# Substitutions in an antibody Fv against a PemK/MazF toxin

Our target was a type II toxin-antitoxin system PemK/MazF family toxin from Enterobacterales.

Target sequence (residues without a prefix): MHSKIEPLPKTGDIVWLQPSEEWGVDTPKRRPGVVLGVSKLRHEIIVAFGTSQKKHKLYPSEFLIQKADGDDVFGLSGLSYDTKFDLARTSILPFTTEFFSKAPRKNNVPYPKLGSVHITYYKAMCKAKNNSK

Starting Fv (H: for heavy, L: for light, each chain numbered sequentially): VH: QVQLVQSGAEVKKPGASVKVSCKAFGYTFTDYFIHWVRQAPGQGLEWVGWIMPKDGYTNYAQKFQGRVTMTRDTSISTAYMELSRLRSDDTAVYYCARAGLPNSEVPIWGQGTMVTVSS VL: DIQMTQSPSSVSASVGDRVTIACRASESDIIGVNWYQQRPGKAPQLLIYATDILQSGVPSRFSGSGSGTDFTLTINSLQPEDFATYYCQQSWGFELTFGGGTKLEIK

Predicted structure:
Amino acid sequence: MHSKIEPLPKTGDIVWLQPSEEWGVDTPKRRPGVVLGVSKLRHEIIVAFGTSQKKHKLYPSEFLIQKADGDDVFGLSGLSYDTKFDLARTSILPFTTEFFSKAPRKNNVPYPKLGSVHITYYKAMCKAKNNSK
Amino acid sequence: QVQLVQSGAEVKKPGASVKVSCKAFGYTFTDYFIHWVRQAPGQGLEWVGWIMPKDGYTNYAQKFQGRVTMTRDTSISTAYMELSRLRSDDTAVYYCARAGLPNSEVPIWGQGTMVTVSS
Amino acid sequence: DIQMTQSPSSVSASVGDRVTIACRASESDIIGVNWYQQRPGKAPQLLIYATDILQSGVPSRFSGSGSGTDFTLTINSLQPEDFATYYCQQSWGFELTFGGGTKLEIK
């Protein structure tokens, strides 16, 4: 009962992840993820997991998207809350309905994309990736 | 202290196979991807593929599909690349390199293994 | 997939010169590039990651810049040890994508 989702996202897109026990120790719940890479051949993406919790601590492998950055900058993300992404917590996932679900508050868009990382975060994102291991 | 040490130079005839090893030191072998990158004499860098040692999952460049096999032995922290049906244009230095993600920067490289394919 | 085009393929320069090497991506959704130096007979060495961040131990005469599809490596005041081949690299997919290289030769 799993089908491919099309089109594939682009690097820097923020997507809505569906629960899996393999994703962490916390209870499985839907959460945002940032796309770090896309394989057209395999129909797979590399995704880093986001959380709106513990935002006051930002580890070197993490970067933060926050409302204080401005309406146009934050708004591009499609996030409802300040969110940090941990580039030490990544998975390679098939881009299918097994792992991704329709984005919340996008009822007329049956696609798991929330938005995209604004270019002003690219440096922080690269730094977090370098510090992930 | 972190390093990758590769097997020695090989000379092969067309149609043969070659298997290059890459032994990892100074880190947890199963935590990092191993890339293979080759360089023909006087030419640029060409990505061959990667392996994730933890589960043996591989990804090959389309050019090498069907001719390359990447494996590993986690008990001795060693990755392998085997290239079959060798041709003269496979003559190159073959590097292994370590990455934390399949798409991260690559600061750690092996010393390279020269593979010469000639009749 | 994404292709990286470097220019020039070679450049002749003298010690003390300023050299700029360009790297262009075929698609605009890349987030940044890395730069490598390769001396003859040696493995590549990382110089710059995240477009403009120097790797530890890399001299400040090296700098990077760019965004979108256009990226550059600049070497201010060339030294004898800088005569090498330079590669840009995009790694925001499932594979490593290198530019074709720029050979920097002593004039």

All structures and effects on binding were computed, and none was tested by experiment.

## 1. H:N59P + L:D52G

With H:N59P + L:D52G, predicted association with the target deteriorated sharply. H:N59, in CDR-H2, had only grazed the target's R42, while L:D52, in CDR-L2, had formed a salt bridge with K123. The variant could not be placed reliably on the toxin. Glycine gave up the charge, and proline may have strained the backbone, but we could not separate the effects.

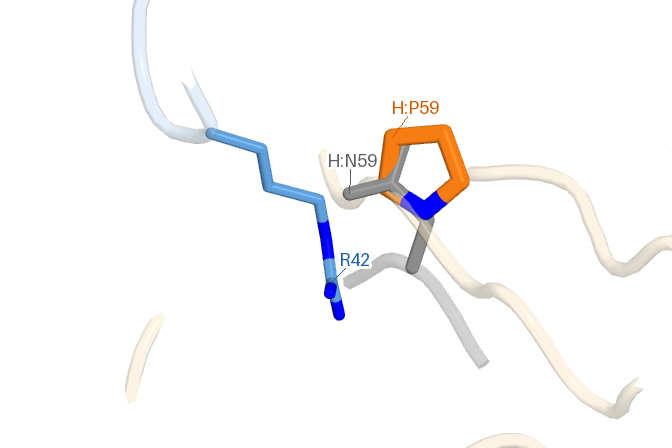
H:N59P beside target R42, with the old side chain gray, the new one orange and the target blue. Here and below, any dashes link polar atoms that lie close in one sampled model; some don't hold up in repeat predictions, and the text doesn't count them.

## 2. H:P102V + H:E105H

H:P102V + H:E105H, within CDR-H3, strongly disfavored predicted binding. The proline had rested against I46 on a target strand, and the glutamate against N130 on a helix. No dependable pose emerged. Losing proline's rigidity or glutamate's charge could have been responsible, and the starting design remained our baseline.

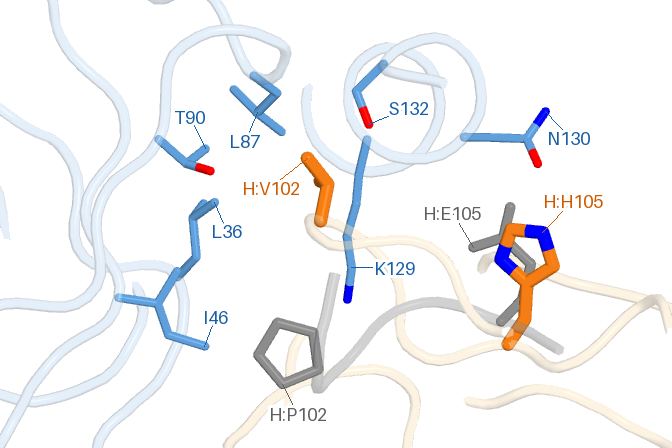
H:P102V + H:E105H laid onto the earlier pose, near target I46, K129 and N130.

## 3. H:F33Y

Relative to the baseline, H:F33Y made the modeled interaction stronger, and it was carried forward. This CDR-H1 ring only brushed I92, with or without the hydroxyl. Elsewhere, K129 gained packing from H:S104 and a hydrogen bond from L:S91, so the benefit may have been indirect.

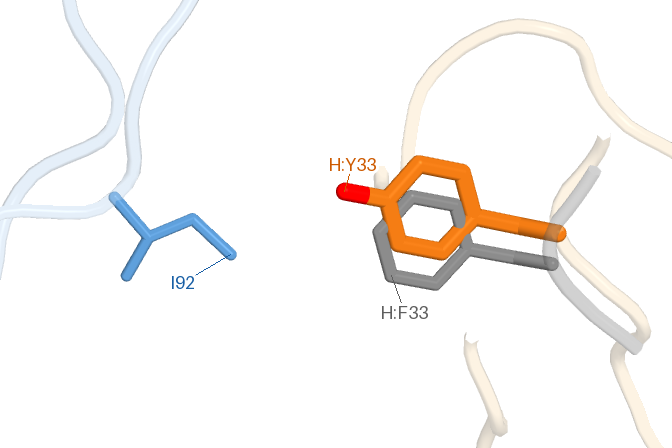
H:F33Y beside target I92.

## 4. H:L101R

Next came the binder carrying H:L101R, which underperformed the baseline in predicted binding. This CDR-H3 leucine had lain against T90 and K129. Arginine instead hydrogen-bonded to S132 and the L87 backbone, while H:S104, H:E105 and L:I53 lost packing against K129, N130 and K123, respectively. The polar bonds apparently did not repay that loss.

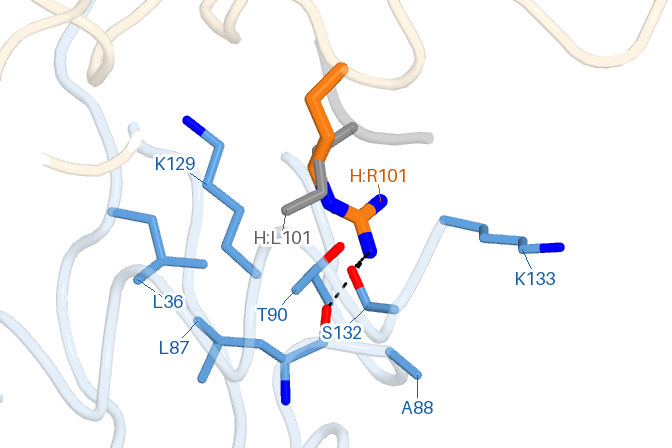
H:L101R among target L87, T90, K129 and S132.

## 5. L:D52L

With L:D52L, modeled association seemed to deteriorate. Leucine, similar in size to aspartate but uncharged, gave up the K123 salt bridge and found no lasting partner. H:W50 also lost its packing against I92, and L:S91 a hydrogen bond to K129. This suggested that the negative charge mattered, consistent with the first variant.

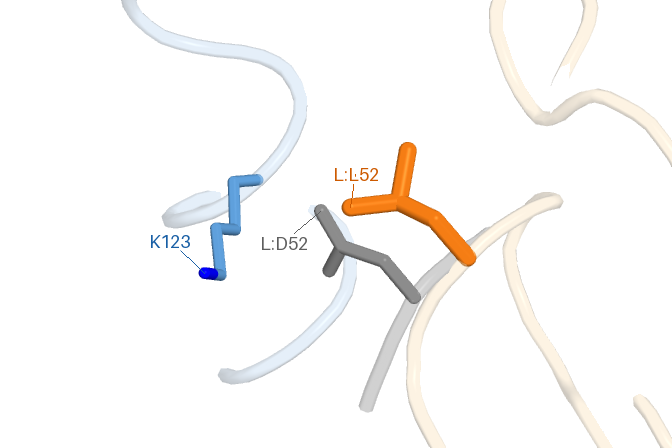
L:D52L beside target K123.

## 6. H:E105P

H:E105P, within CDR-H3, disfavored predicted binding. In this baseline, glutamate both touched N130 and hydrogen-bonded to it; proline kept only the packing. L:Y49 lost its bond to N130 too, while H:S104 slipped off K129 and L:I31 off M125. The target's amide seemed to prefer a polar partner.

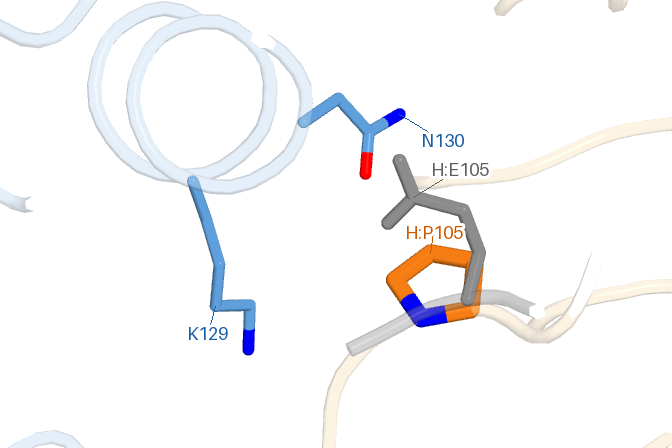
H:E105P beside target K129 and N130.

## 7. H:N103R

Relative to the baseline, H:N103R made the predicted interaction far weaker. This CDR-H3 asparagine had hydrogen-bonded to the L36 backbone and, through its own backbone, to K129. The variant had no trustworthy pose, so we could only infer that a long, positive side chain fitted poorly so near the target's lysine.

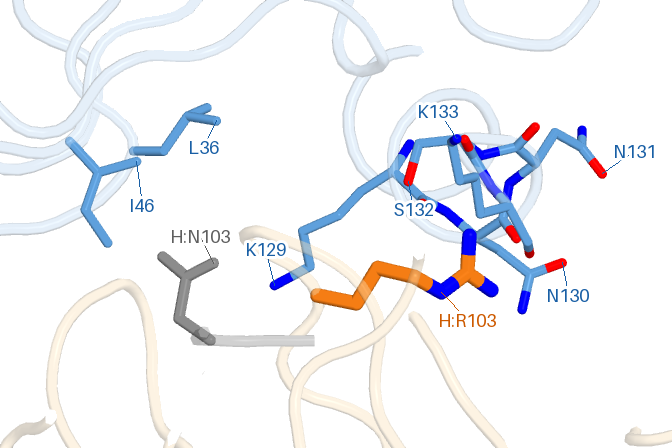
H:N103R laid onto the earlier pose, near target L36, I46 and K129.

## 8. L:G32S

The binder carrying L:G32S outperformed the baseline in predicted binding, and the substitution joined H:F33Y. Glycine at this CDR-L1 position had made no persistent contact, whereas serine lightly touched C126 on the target helix. H:S104 meanwhile lost its packing against K129. Serine may have filled a small gap or steadied the loop, though the contacts explained little.

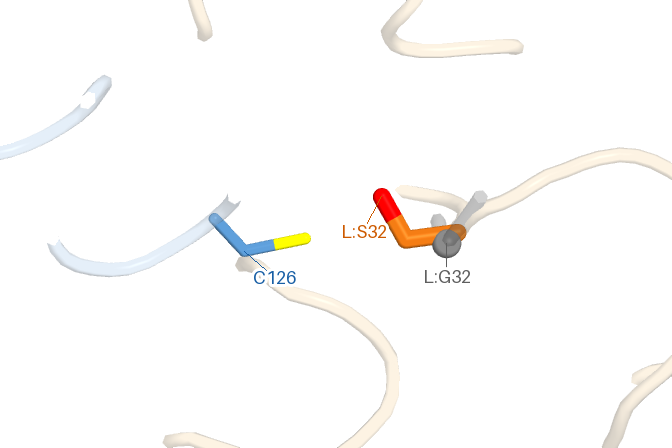
L:G32S beside target C126.

## 9. H:Y57Q

With H:Y57Q, predicted association seemed to hold, and the baseline stayed unchanged. The CDR-H2 tyrosine had leaned on R42 and hydrogen-bonded to R42 and E44. Glutamine merely skimmed R42 and I92. Those tyrosine bonds apparently added little, perhaps because water could satisfy the same charged groups.

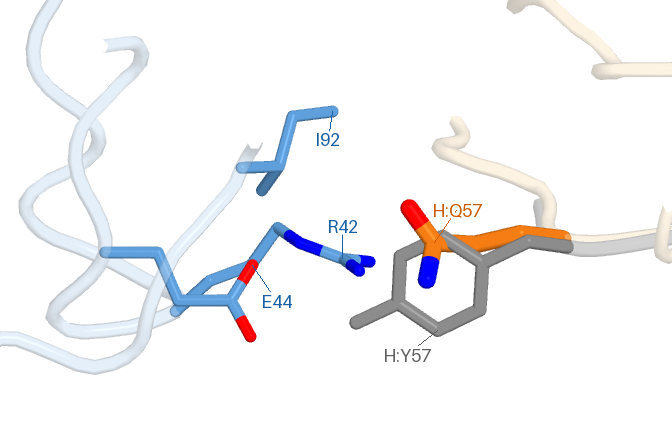
H:Y57Q near target R42, E44 and I92.

## 10. H:E105P

H:E105P, now on the baseline containing L:G32S, again disfavored predicted binding. Proline still rested against N130 but could not hydrogen-bond to it. This time no losses appeared elsewhere, which pointed more directly to the missing bond, although proline's backbone constraint remained another explanation.

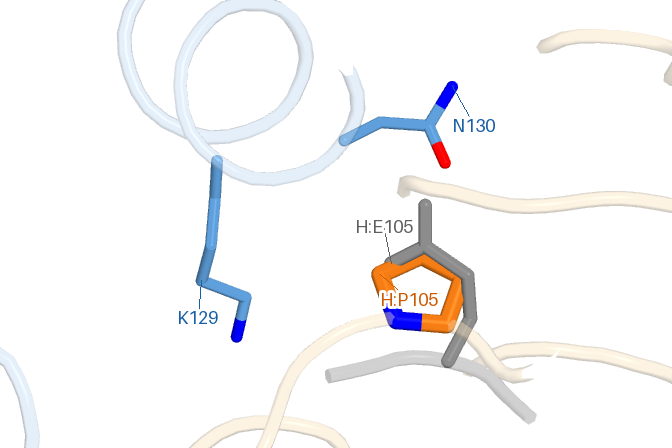
H:E105P with target K129 and N130.

## 11. H:Y33L

Relative to the baseline, H:Y33L made the computed interaction much weaker and left no reliable pose. The tyrosine's faint contact with I92 hardly explained this. Since phenylalanine and tyrosine had both supported a modeled complex, an aromatic ring here may have braced the antibody's own loops.

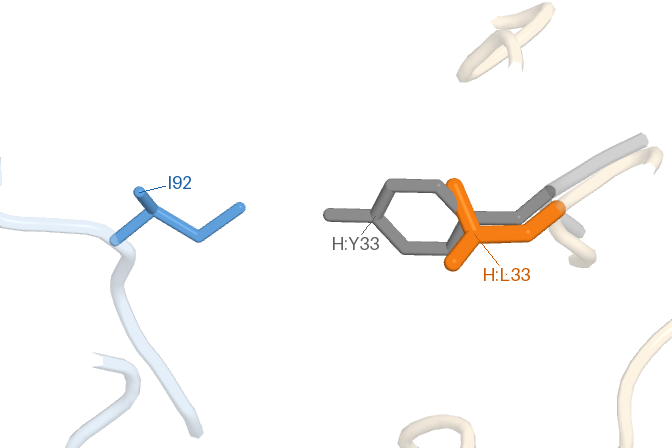
H:Y33L laid onto the earlier pose, beside target I92.

## 12. H:D31Q

The variant carrying H:D31Q roughly matched the baseline in predicted binding and was not kept. Both side chains at this CDR-H1 position only grazed K133. Unlike L:D52, this aspartate had formed no salt bridge, which probably explained why its charge was dispensable.

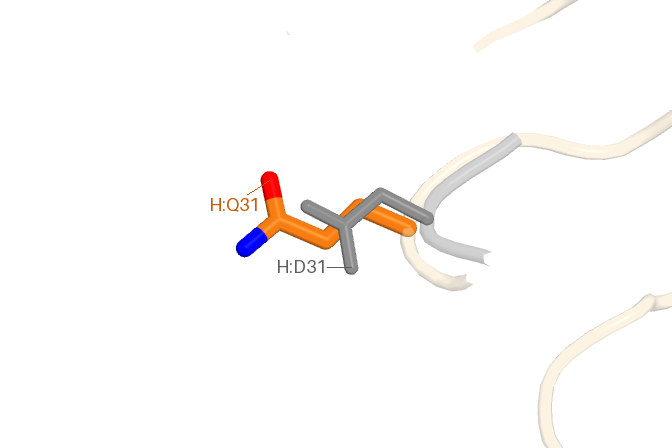
H:D31Q, with no target residue close enough to be drawn.

## 13. L:I30Y

With L:I30Y, modeled association deteriorated markedly. Where the CDR-L1 isoleucine had just reached Y122, tyrosine packed against it, and L:D29 gained a salt bridge to K10. However, L:I31 lost its own hold on Y122, and H:E105 its hydrogen bond to N130. The larger ring seemed to displace more useful contacts than it supplied.

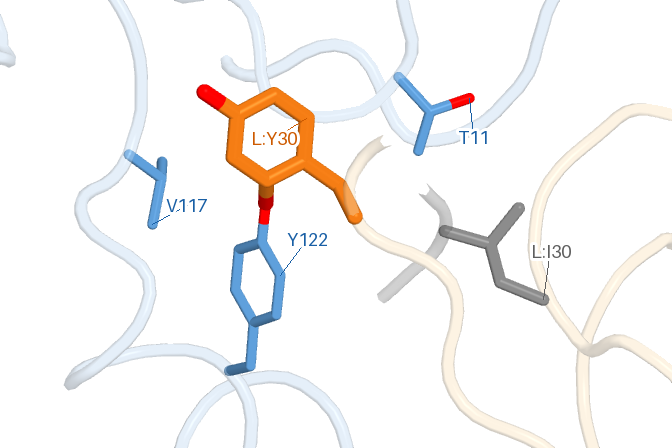
L:I30Y near target T11, V117 and Y122.

## 14. L:S91Y

L:S91Y, within CDR-L3, heavily disfavored predicted binding. Serine's backbone hydrogen bond to K129 gave way to tyrosine packing. H:N103 gained contacts with I46 and K129, but H:L101 left T90 and H:E105 lost its bond to N130. Bulk beside K129 plausibly rearranged the neighboring CDR-H3.

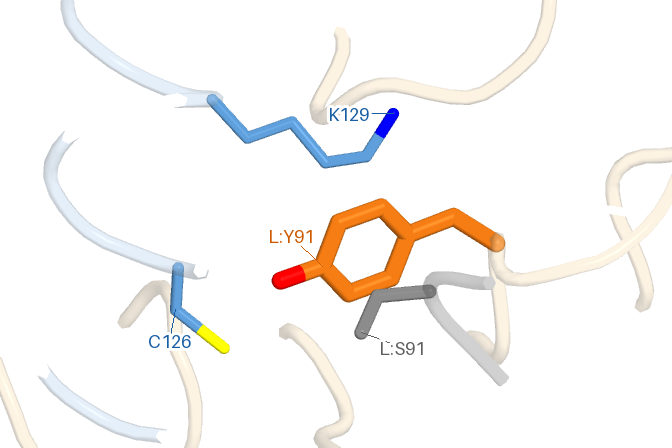
L:S91Y beside target C126 and K129.

## 15. H:L101W + L:I53G

Relative to the baseline, H:L101W + L:I53G made the predicted interaction far weaker. Tryptophan kept leucine's partners and added L36, L87 and a hydrogen bond to S132, while L:G93 gained a backbone bond to L36. Glycine, however, abandoned the CDR-L2 isoleucine's packing against K123 and K127. H:E105 also let go of N130, and H:W50 of I92. Either substitution, or both, could have caused the decline.

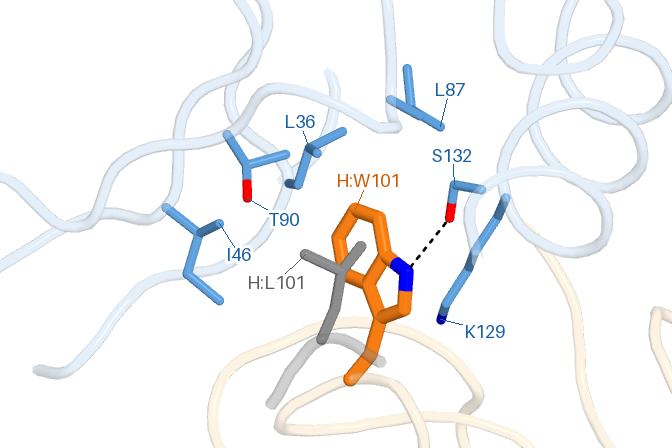
H:L101W among target L36, L87, T90, K129 and S132.

## 16. L:I31F

Then came the binder carrying L:I31F, which fell short of the baseline in computed binding. The CDR-L1 isoleucine had sat against T11 and Y122, and phenylalanine extended that patch to G12 and M125. Yet H:E105 lost its bond to N130, and L:I53 its packing against K123. Again, a larger side chain appeared to disturb the fit elsewhere.

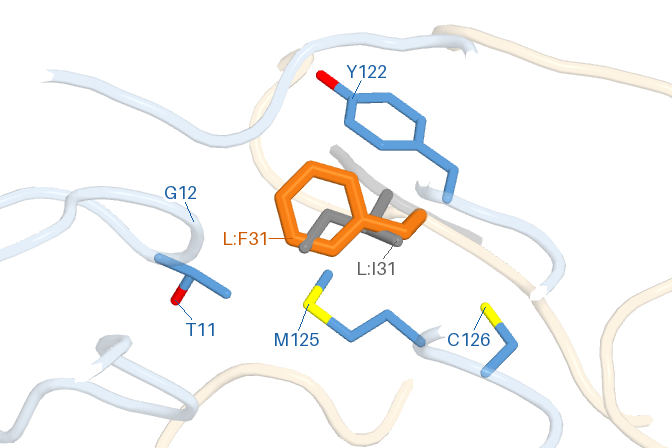
L:I31F among target T11, G12, Y122 and M125.

## 17. H:Y57K + L:S91G

With H:Y57K + L:S91G, predicted association improved, and both were kept. Lysine surrendered tyrosine's contacts with R42 and E44 and made no stable replacements. Glycine preserved the backbone hydrogen bond to K129, although L:W92 lost a backbone bond to T11. Extra room near K129 may have helped, consistent with L:S91Y, but neither substitution was tested alone and the contacts did not explain the gain.

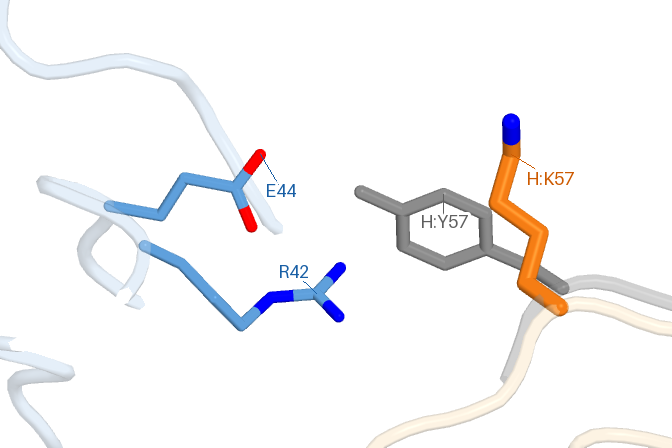
H:Y57K near target R42 and E44.

## What the predictions favored

The best design carried H:F33Y + H:Y57K + L:G32S + L:S91G. Its interface was modeled with confidence, and its predicted binding was far better than at the start.

Final Fv: VH: QVQLVQSGAEVKKPGASVKVSCKAFGYTFTDYYIHWVRQAPGQGLEWVGWIMPKDGKTNYAQKFQGRVTMTRDTSISTAYMELSRLRSDDTAVYYCARAGLPNSEVPIWGQGTMVTVSS VL: DIQMTQSPSSVSASVGDRVTIACRASESDIISVNWYQQRPGKAPQLLIYATDILQSGVPSRFSGSGSGTDFTLTINSLQPEDFATYYCQQGWGFELTFGGGTKLEIK

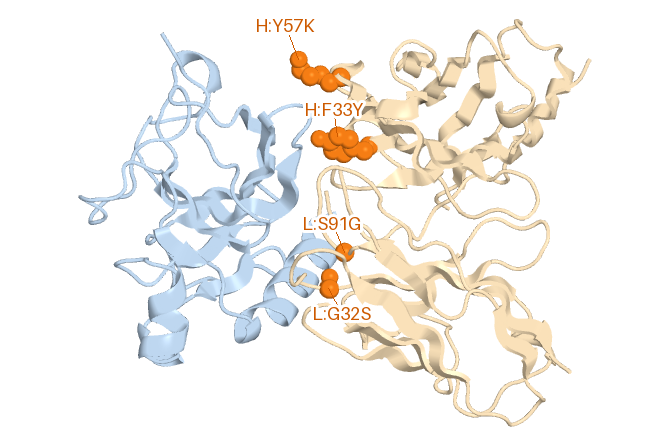
The final complex, with the target pale blue, the binder pale orange and side chains changed from the start as orange spheres.

So what did this target want? In the final model, CDR-L3 aromatics covered the broadest patches: L:W92 around L36, M125, C126 and K129, and L:F94 along the strands bearing V38, I46 and I92. Neither was varied. H:L101, H:P102, L:I31 and L:I53 supplied further nonpolar packing.

Along the target helix, the predictions favored an acid at L:52 facing K123, a hydrogen-bonding glutamate at H:105 facing N130, and a small residue at L:91 whose backbone could reach K129. They also favored serine at L:32, an aromatic at H:33, preferably tyrosine, and asparagine over arginine at H:103, although that asparagine's early bonds were absent from the final model. H:31 and H:57 tolerated change.

The things to avoid were removing those polar partners, putting arginine at H:101, and adding aromatic bulk at L:30, L:31 or L:91, where new local packing came with losses elsewhere and weaker predicted binding.